# An antibody Fv against a cyanobacterial thioredoxin-like domain

A small serine sits on the last helix of our target, and in the starting model a stretch of antibody backbone gathers around it with hydrogen bonds. The target is a thioredoxin-like fold domain-containing protein from Cyanophyceae, and the binder is an Fv with heavy and light chains.

The target sequence: MDTLNIEIIGLNTESRRLLENNVCTAVAKLGVPAKVNCNSDLGEINRRRLRCTPALIVNGQIICQGKILASKQIQSLLLESIG

The starting design: VH: EVQLVQSGPELKKPGASVKVSCKASGYTFTNSVINWVRQAPGQGLEWMGWILIASGKLTYADDFKGRFVFSLDTSVSTAYLQISSLKAEDTAVYYCERRPRSSNWGQGTLVTVSS VL: DIQVTQSPSSLSASVGDRVTITCITSTDVLTMLNWYQQKPGKVPKLLISGASNLQPGVPSRFSGSGSGTDFTLTISSLQPEDVATYYCLQSWSLLSTFGQGTKVEIK

Co-folded model of the target and the binder:
């Protein structure tokens, strides 16, 4: 199976950390190979033209911006990114 | 070309079991999710559940917990649906579907349960 | 479980008519709603993913719109080959749900 490339972009706030935890939980519950990277670089926010943070990016696609999704919702979104 | 080829129609008596196969080709089988969908004669589509091939993680819709079992044989790129203790109301066409990037459907397997 | 209600259950329209089918979900599903077409005697076919993304090979007279709880499939000019039952599916939760279907016929 191809490894999911997951990026979480935003300043190191409580919101970003909660999203990180929910993403890691989702990956663990699905049992999929994933690389999770967190990035606070303001250059990345501008370069990717993000309108809200924290942003969740899977395999280069912006999945969500400015929302802290629960682990179950993230599982559904990750399933949509397989393949 | 991606294909999902299902096993042929089955005629069963109540109380028997059936195992429907769904053989995948044209893509990396372990990089996919398989949905199972039921359609009783003249009725709409019912989502039965999914199985994530790489991990074997699966979920059943509430109405399909119990007698319905999803399984895999990754050595032959095949997903299975087993139905035990067959009832007349299990008479339906059963589809497998590759989710979600390129929705590919199997041709369906008619299971008829008749006294 | 997220309930999905399609309307109408059936409709009859003339060739060239604009046809609108709606799906309403019991909770916010963002844009995680797909539309399928099933012609008589055939297997279902995905038309639209993610509420509005037209699949390759699907005629441009089909379009999808909506987000949250209210979703619409539109056929801008109904053709004879569009006779089918149409289904929406929410995929927001791990327990996906089909709408009950909308049967489209030509008058």
């Amino acid at each position: 199976m191809d490894t999911l490339n997951i990026e979480i972009i935003g300043l190191n706030t409580e919101s970003r950390r909660l999203l990180e935890n929910n993403v890691c939980t989702a990956v663990a519950k699905l049992g999929v190979p994933a690389k999770v990277n967190c990035n606070s670089d303001l250059g990345e926010i501008n370069r990717r033209r993000l309108r809200c943070t924290p942003a969740l990016i899977v395999n280069g696609q912006i999945i969500c911006q400015g929302k802290i999704l629960a682990s179950k919702q993230i599982q559904s979104l990750l399933l949509e990114s397989i393949g | 070309e991606v294909q999902l080829v299902q096993s042929g129609p089955e005629l069963k008596k109540p109380g028997a079991s059936v195992k429907v196969s769904c053989k995948a080709s044209g893509y990396t089988f372990t990089n996919s999710v398989i949905n199972w969908v039921r359609q009783a004669p003249g009725q709409g589509l019912e989502w039965m559940g999914w199985i994530l091939i790489a991990s074997g993680k699966l979920t059943y819709a509430d109405d399909f917990k119990g007698r319905f079992v999803f399984s895999l044989d990754t050595s032959v790129s095949t997903a299975y649906l087993q139905i035990s203790s067959l009832k007349a109301e299990d008479t339906a066409v059963y589809y497998c579907e590759r989710r979600p990037r390129s929705s590919n459907w199997g041709q369906g397997t008619l299971v008829t349960v008749s006294s | 479980d997220i309930q999905v209600t399609q309307s109408p259950s059936s409709l009859s329209a003339s060739v060239g008519d604009r046809v609108t089918i709606t799906c309403i979900t019991s909770t916010d599903v963002l844009t995680m709603l797909n539309w399928y077409q099933q012609k008589p005697g055939k297997v279902p076919k995905l038309l639209i993913s993610g509420a509005s993304n037209l699949q390759p090979g699907v005629p441009s007279r089909f379009s999808g719109s909506g987000s949250g709880t209210d979703f619409t499939l539109t056929i801008s000019s109904l053709q004879p080959e569009d006779v089918a039952t149409y289904y929406c599916l929410q995929s927001w939760s791990l327990l996906s749900t089909f709408g009950q279907g909308t049967k489209v016929e030509i008058k």

Numbering runs sequentially along each chain, without an antibody scheme. Every structure and every change in binding here is computed, not measured.

That serine is target S76, met by light CDR-L3. Heavy CDR-H2 lies against target L30, V32 and L79, CDR-H1 reaches the target's N-terminus, and CDR-H3 its C-terminus. Each variant is built on the best design so far and compared with it.

## The serine helix and the heavy-chain rim

I'd welcome your opinion: does light L94F push the predicted affinity up or down? Down, and steeply. Light L94 rests against target Q75 and S76, and its backbone hydrogen-bonds to S76. With phenylalanine, no reliable complex emerges. A rigid ring may be too bulky this close to the helix.

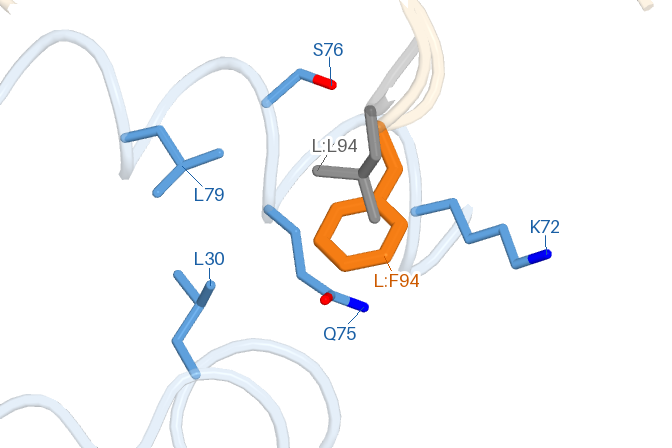
Light L94F near target Q75 and S76, with the old side chain gray, the new one orange and target residues blue. In every panel, a dashed line is a polar contact in that particular model; the text goes by what most predictions agree on, which may be fewer bonds.

If the binder carried heavy N31F, would its predicted binding get stronger? No, it would weaken greatly. Heavy N31, in CDR-H1, touches and hydrogen-bonds to target D2. Phenylalanine's ring cannot donate that bond, a plausible cost, though the variant's placement is too uncertain to confirm it.

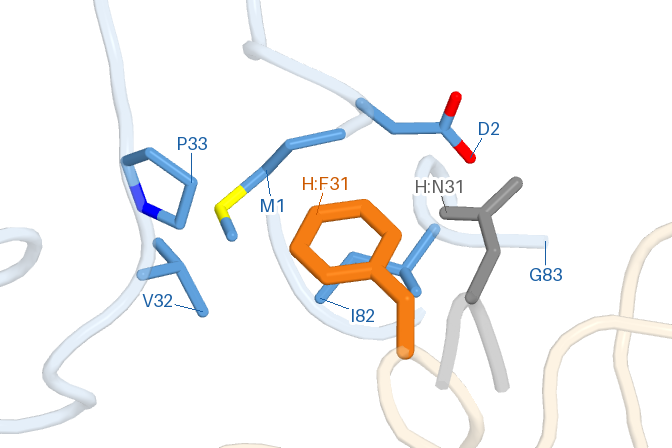
Heavy N31F beside target M1 and D2.

In which direction does heavy S55I push modelled binding? Far downward. Heavy S55, in CDR-H2, hydrogen-bonds to the backbone of target L30 and sits against G31. The isoleucine variant has no trustworthy placement; perhaps the side chain is too large for so close an approach to backbone.

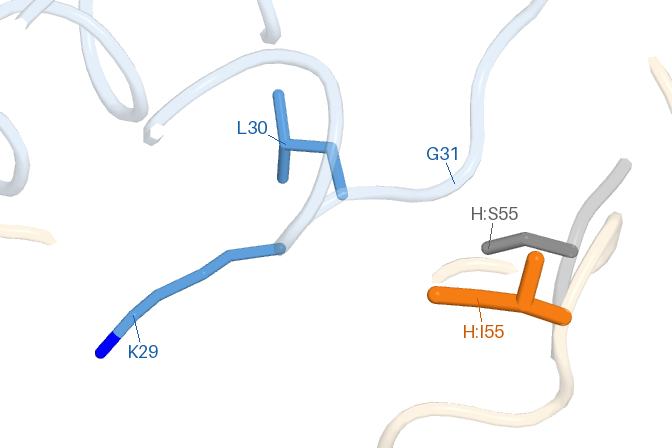
Heavy S55I next to target L30 and G31.

Would you expect heavy K57T + heavy P100K + light L94E to raise or lower the predicted affinity? It falls sharply. Heavy K57 only grazes target K29 and L30, heavy P100 leans on E80, and light L94 lies along the helix. No dependable complex remains. Putting a charge in the leucine's place may be costly, but the substitutions cannot be judged separately.

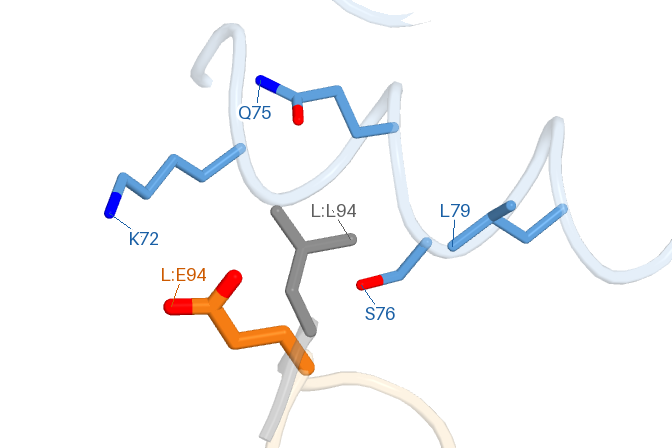
Light L94E with target K72, Q75, S76 and L79.

With heavy S32T + heavy S55A + light S91T, would modelled binding get stronger? No, it would weaken. Heavy position 32 loses its faint touch on target I82, and heavy A55 cannot keep the hydrogen bond to L30. Elsewhere, heavy N31 swaps its bond to target D2 for one to M1's backbone, and heavy R101 leaves G83. Light T91 gains contact with target E80 and a backbone bond to S76, but the losses apparently outweigh this.

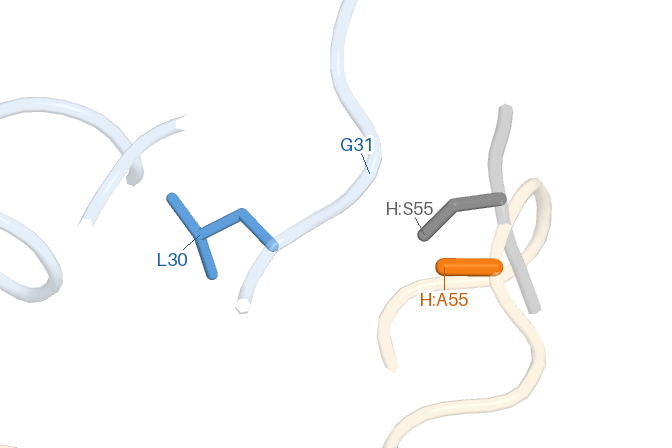
Heavy S55A beside target L30 and G31.

Which way does light L94Q move predicted binding? Downward, by a lot. The leucine's contacts with target Q75 and S76 give way to a complex the model cannot settle. Glutamine is uncharged and fairly close in size, so I infer that this position wants leucine's greasy surface as well as its shape.

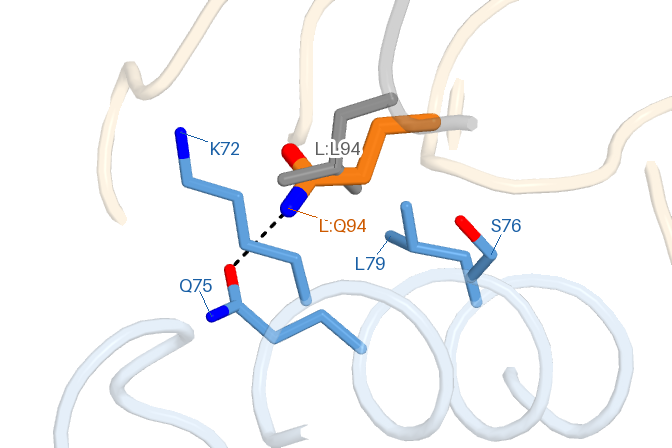
Light L94Q near target Q75 and S76.

## The hydrophobic patch and the C-terminal end

What is your view of heavy L52D: predicted affinity up or down? Far down. Heavy L52 nestles among target L30, V32 and L79, while the aspartate variant finds no convincing placement. Burying a carboxylate there would probably strip away its water without offering a partner.

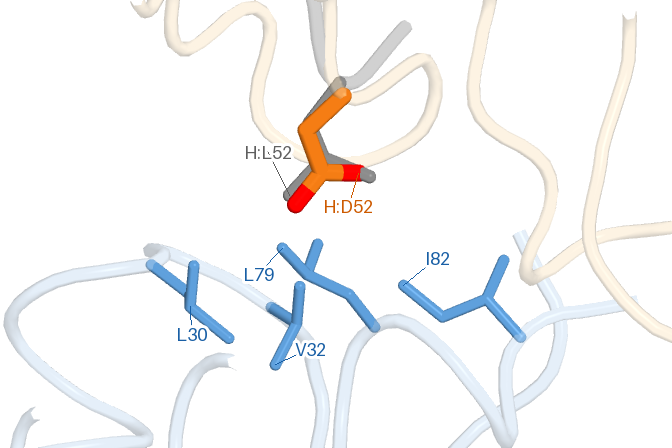
Heavy L52D, laid onto the earlier design's pose, with target L30, V32 and L79.

If we install heavy R101Y, does computed binding strengthen? No, it weakens severely. Heavy R101, in CDR-H3, contacts the target's terminal G83 and hydrogen-bonds to its backbone. Tyrosine yields no reliable complex. Arginine's reach and positive charge may suit the chain end in a way that a neutral ring does not.

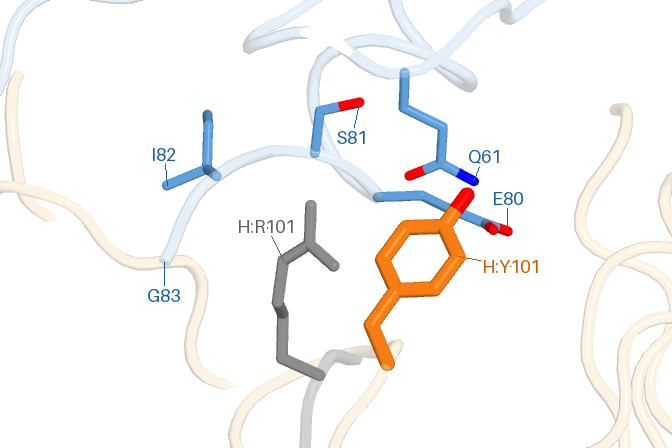
Heavy R101Y near target E80, S81, I82 and G83.

In which direction does light W92M push predicted binding? Upward, and this becomes the best design so far. The tryptophan touches target L69 and Q73, with a backbone bond to S76; methionine keeps only the Q73 contact. Heavy N31 gains a bond to target D2's backbone, while heavy R101 loses its bond to G83. These contacts do not explain the gain, though a flexible side chain may fit more easily.

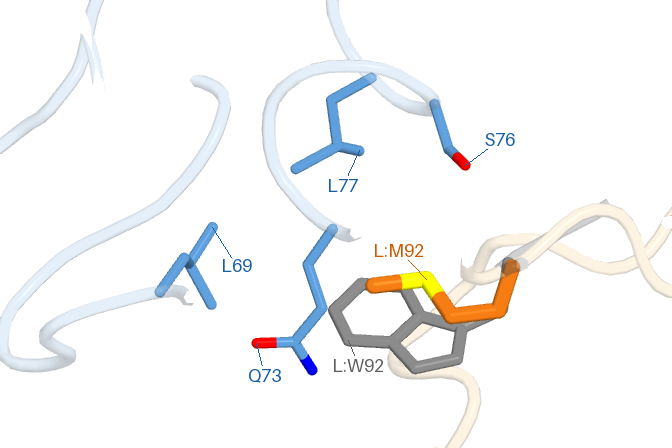
Light W92M with target L69, Q73 and S76.

Tell me whether heavy P100G should send the predicted affinity up or down. Up, so we carry it forward. Proline lies against target E80 and I82, which glycine merely brushes. However, heavy R101 now forms backbone-to-backbone hydrogen bonds with both, and heavy V33 reaches target I82. Glycine's freedom seems to let CDR-H3 settle along the target, even at the price of heavy R99's salt bridge to E80.

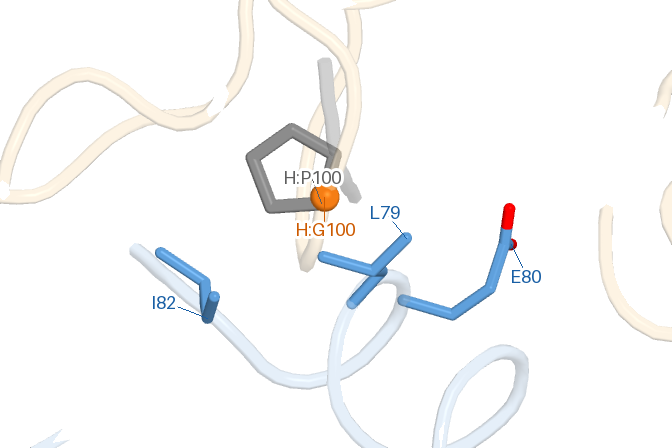
Heavy P100G beside target L79, E80 and I82.

Would heavy T30S + heavy N31I + heavy R101K make modelled binding stronger? No, much weaker. Heavy position 30 just shifts a faint contact from target M1 to D2. Heavy I31 loses the hydrogen bond to D2, though its backbone bonds to G83. Heavy K101 still touches G83 but lacks the backbone bonds to target E80 and I82. Either loss could matter, and the return of heavy R99's salt bridge does not rescue the variant.

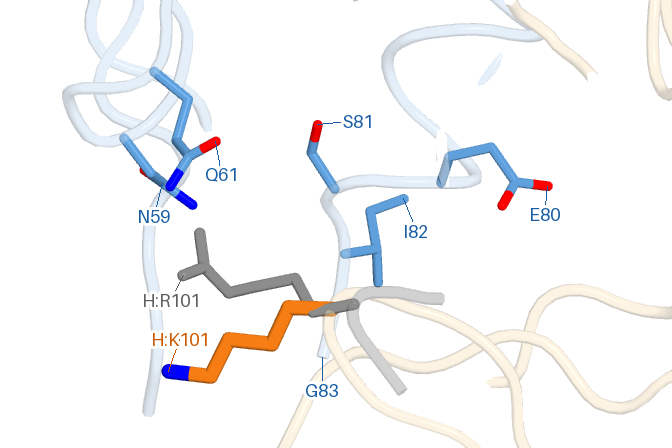
Heavy R101K with target E80, S81, I82 and G83.

Where does heavy G100A + light D28P + light L94E take predicted binding? Far downward. Heavy G100 and light D28, in CDR-L1, have only glancing contacts, the latter with target K67, while light L94 meets Q75 and S76. The new complex is too uncertain to read. Light L94E recurs from an earlier setback, making it a suspect, but it is never tested alone.

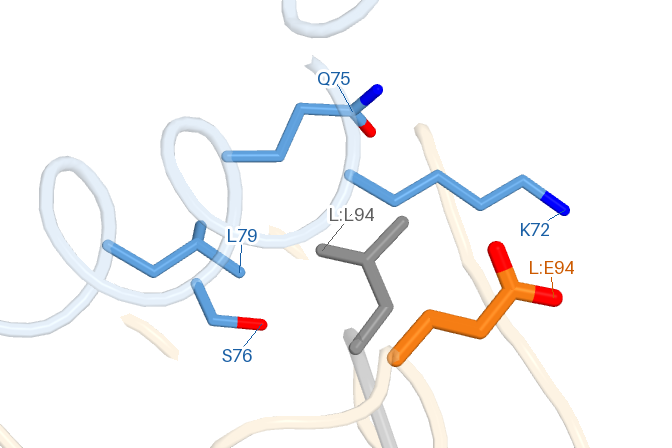
Light L94E near target Q75 and S76.

## The N-terminal edge

What do you think heavy A54Y + heavy S55T + light S91L does to the predicted affinity? It rises, and all three substitutions stay. Heavy Y54 extends alanine's contact with target M1 to P33, a good partner for an aromatic ring. Heavy T55 trades the bond to target L30 for contact with G31, so that bond is evidently dispensable. Light L91 trades a backbone bond to target S76 for contact with E80.

Heavy V33 and L52 also gain contact with target L79 and V32 respectively, and heavy R99 recovers its salt bridge. Fuller packing is a likely reason, but no single substitution can claim the credit.

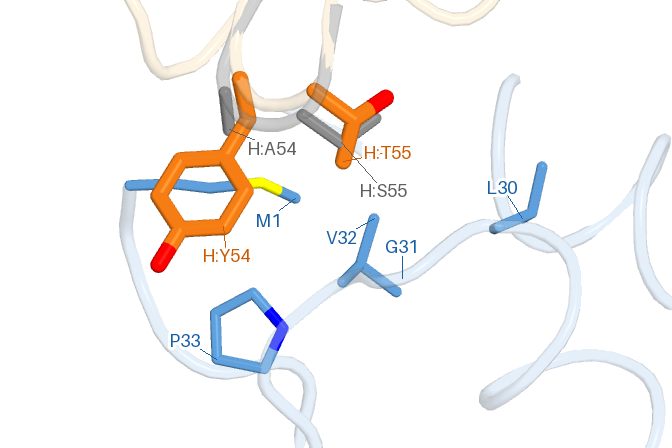
Heavy A54Y + S55T with target M1, G31 and P33.

If the binder carried heavy N31K, would predicted binding strengthen? No, it would drop steeply. Lysine replaces the hydrogen bonds to target D2's side chain and backbone with a salt bridge, and its own backbone bonds to G83. Meanwhile, heavy V33 and L52 both lose target L79. The longer side chain may lever the heavy chain off that patch, costing more than the charge pair earns.

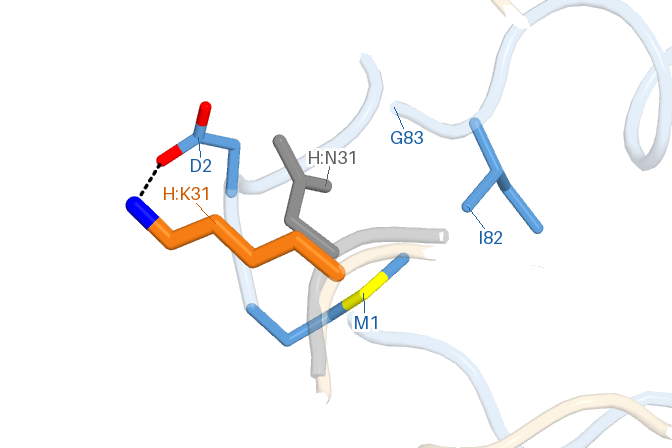
Heavy N31K near target M1, D2 and G83.

## The L79 patch and the lysine flank

In which direction does heavy L52P + heavy R101H + light L94M push computed binding? Steeply downward. The Fv docks differently: heavy P52 leaves target L30, V32 and L79 for I82, heavy H101 leaves the chain end for Q75 and L79, and light M94 leaves the helix for T3. With several anchors changed together, we cannot single one out.

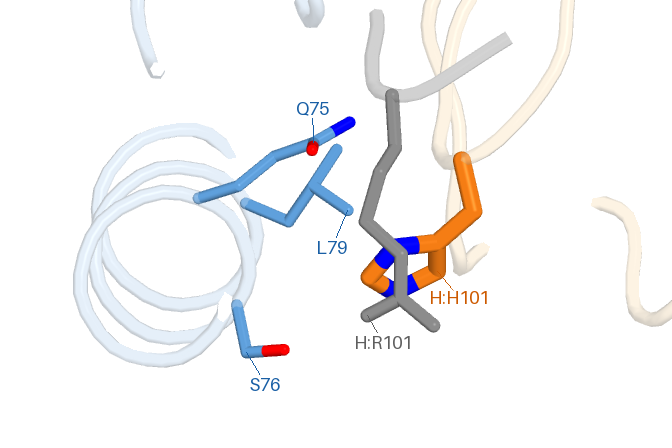
Heavy R101H with target Q75, S76 and L79, the old binder laid onto the new pose.

Your opinion, please: does heavy V33L move the predicted affinity up or down? Down. Valine, in CDR-H1, touches target L79 and I82, whereas leucine keeps only L79, and heavy L52 loses target L30 and V32. The longer side chain probably crowds an already snug patch.

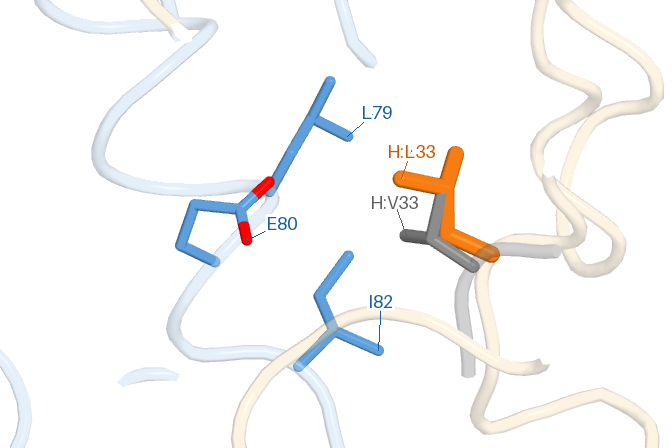
Heavy V33L beside target L79 and I82.

With light L30N, would modelled binding get stronger? No, it would stay about the same, and we keep the leucine. Its contacts with target K67 and L69 give way to a hydrogen bond with K67, while light L94 loses target K72. This CDR-L1 position seems to accept either chemistry.

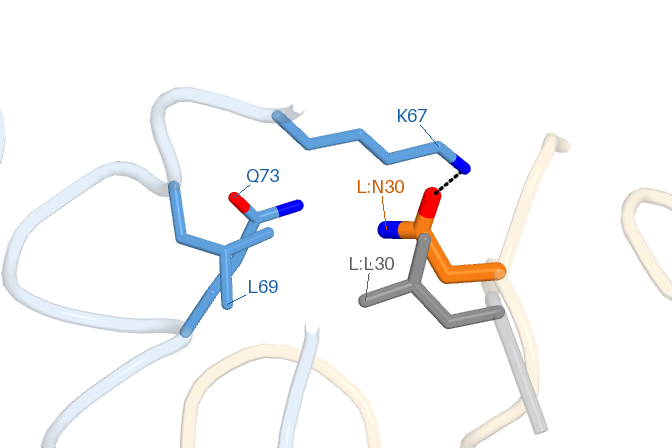
Light L30N near target K67 and L69.

Which way does heavy K57R + light D28K + light L94N push predicted binding? A long way down. The Fv shifts: heavy R57 abandons target K29 and L30 for a salt bridge with D2, and light N94 leaves the helix for T3. Light K28 loses the aspartate's salt bridge to target K67, as like charges would suggest. Any of these could contribute.

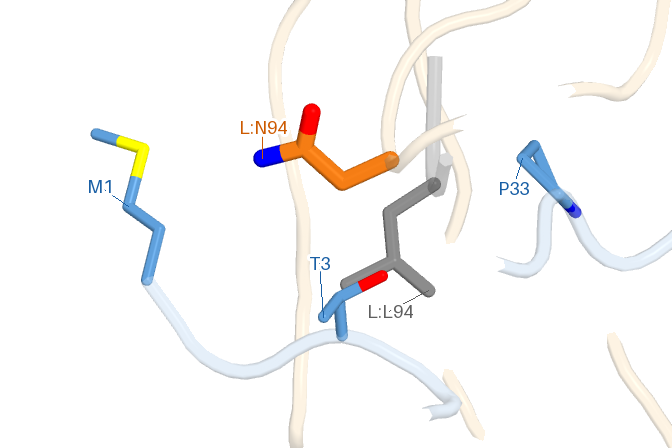
Light L94N with target M1, T3 and P33, the old binder laid onto the new pose.

## The interface as a whole

The best design overall carries heavy A54Y + S55T + P100G and light S91L + W92M. It is predicted to bind far better than the start, with a confidently modelled interface.

Its sequence: VH: EVQLVQSGPELKKPGASVKVSCKASGYTFTNSVINWVRQAPGQGLEWMGWILIYTGKLTYADDFKGRFVFSLDTSVSTAYLQISSLKAEDTAVYYCERRGRSSNWGQGTLVTVSS VL: DIQVTQSPSSLSASVGDRVTITCITSTDVLTMLNWYQQKPGKVPKLLISGASNLQPGVPSRFSGSGSGTDFTLTISSLQPEDVATYYCLQLMSLLSTFGQGTKVEIK

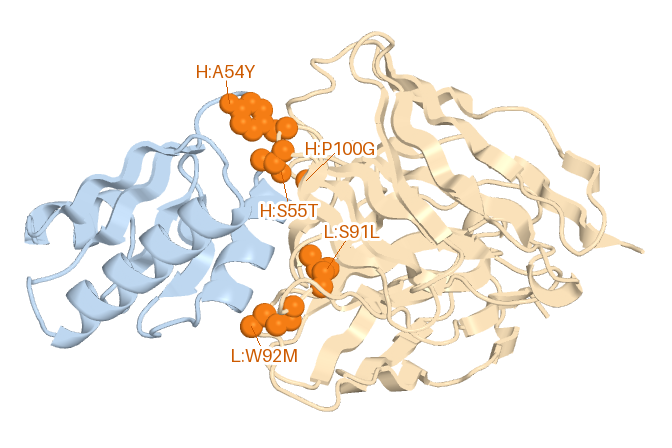
The final complex, with the target pale blue, the binder pale orange and side chains that differ from the start as orange spheres.

So what does this target want? The predictions favor closely fitted hydrophobic side chains over target L30, V32, L79 and I82, supplied by heavy V33, W50 and L52. Along the helix, they favor light L94, with CDR-L3 backbone bonding to target S76, and methionine over tryptophan at light 92. Every variant that replaces light L94 fares far worse.

At the target's ends, they favor a short hydrogen-bonding asparagine at heavy 31 for D2, and glycine at heavy 100 beside R101, whose backbone pairs with E80 and I82. Heavy Y54, heavy T55 and light L91 help as a group. Salt bridges from heavy R99 to target E80 and from light D28 to K67 complete the interface, while light 30 appears tolerant.

The predictions argue against a charge at heavy 52, extra bulk at heavy 31 or 33, isoleucine at heavy 55, tyrosine at heavy 101, and any new salt bridge bought by giving up the fit around target L79.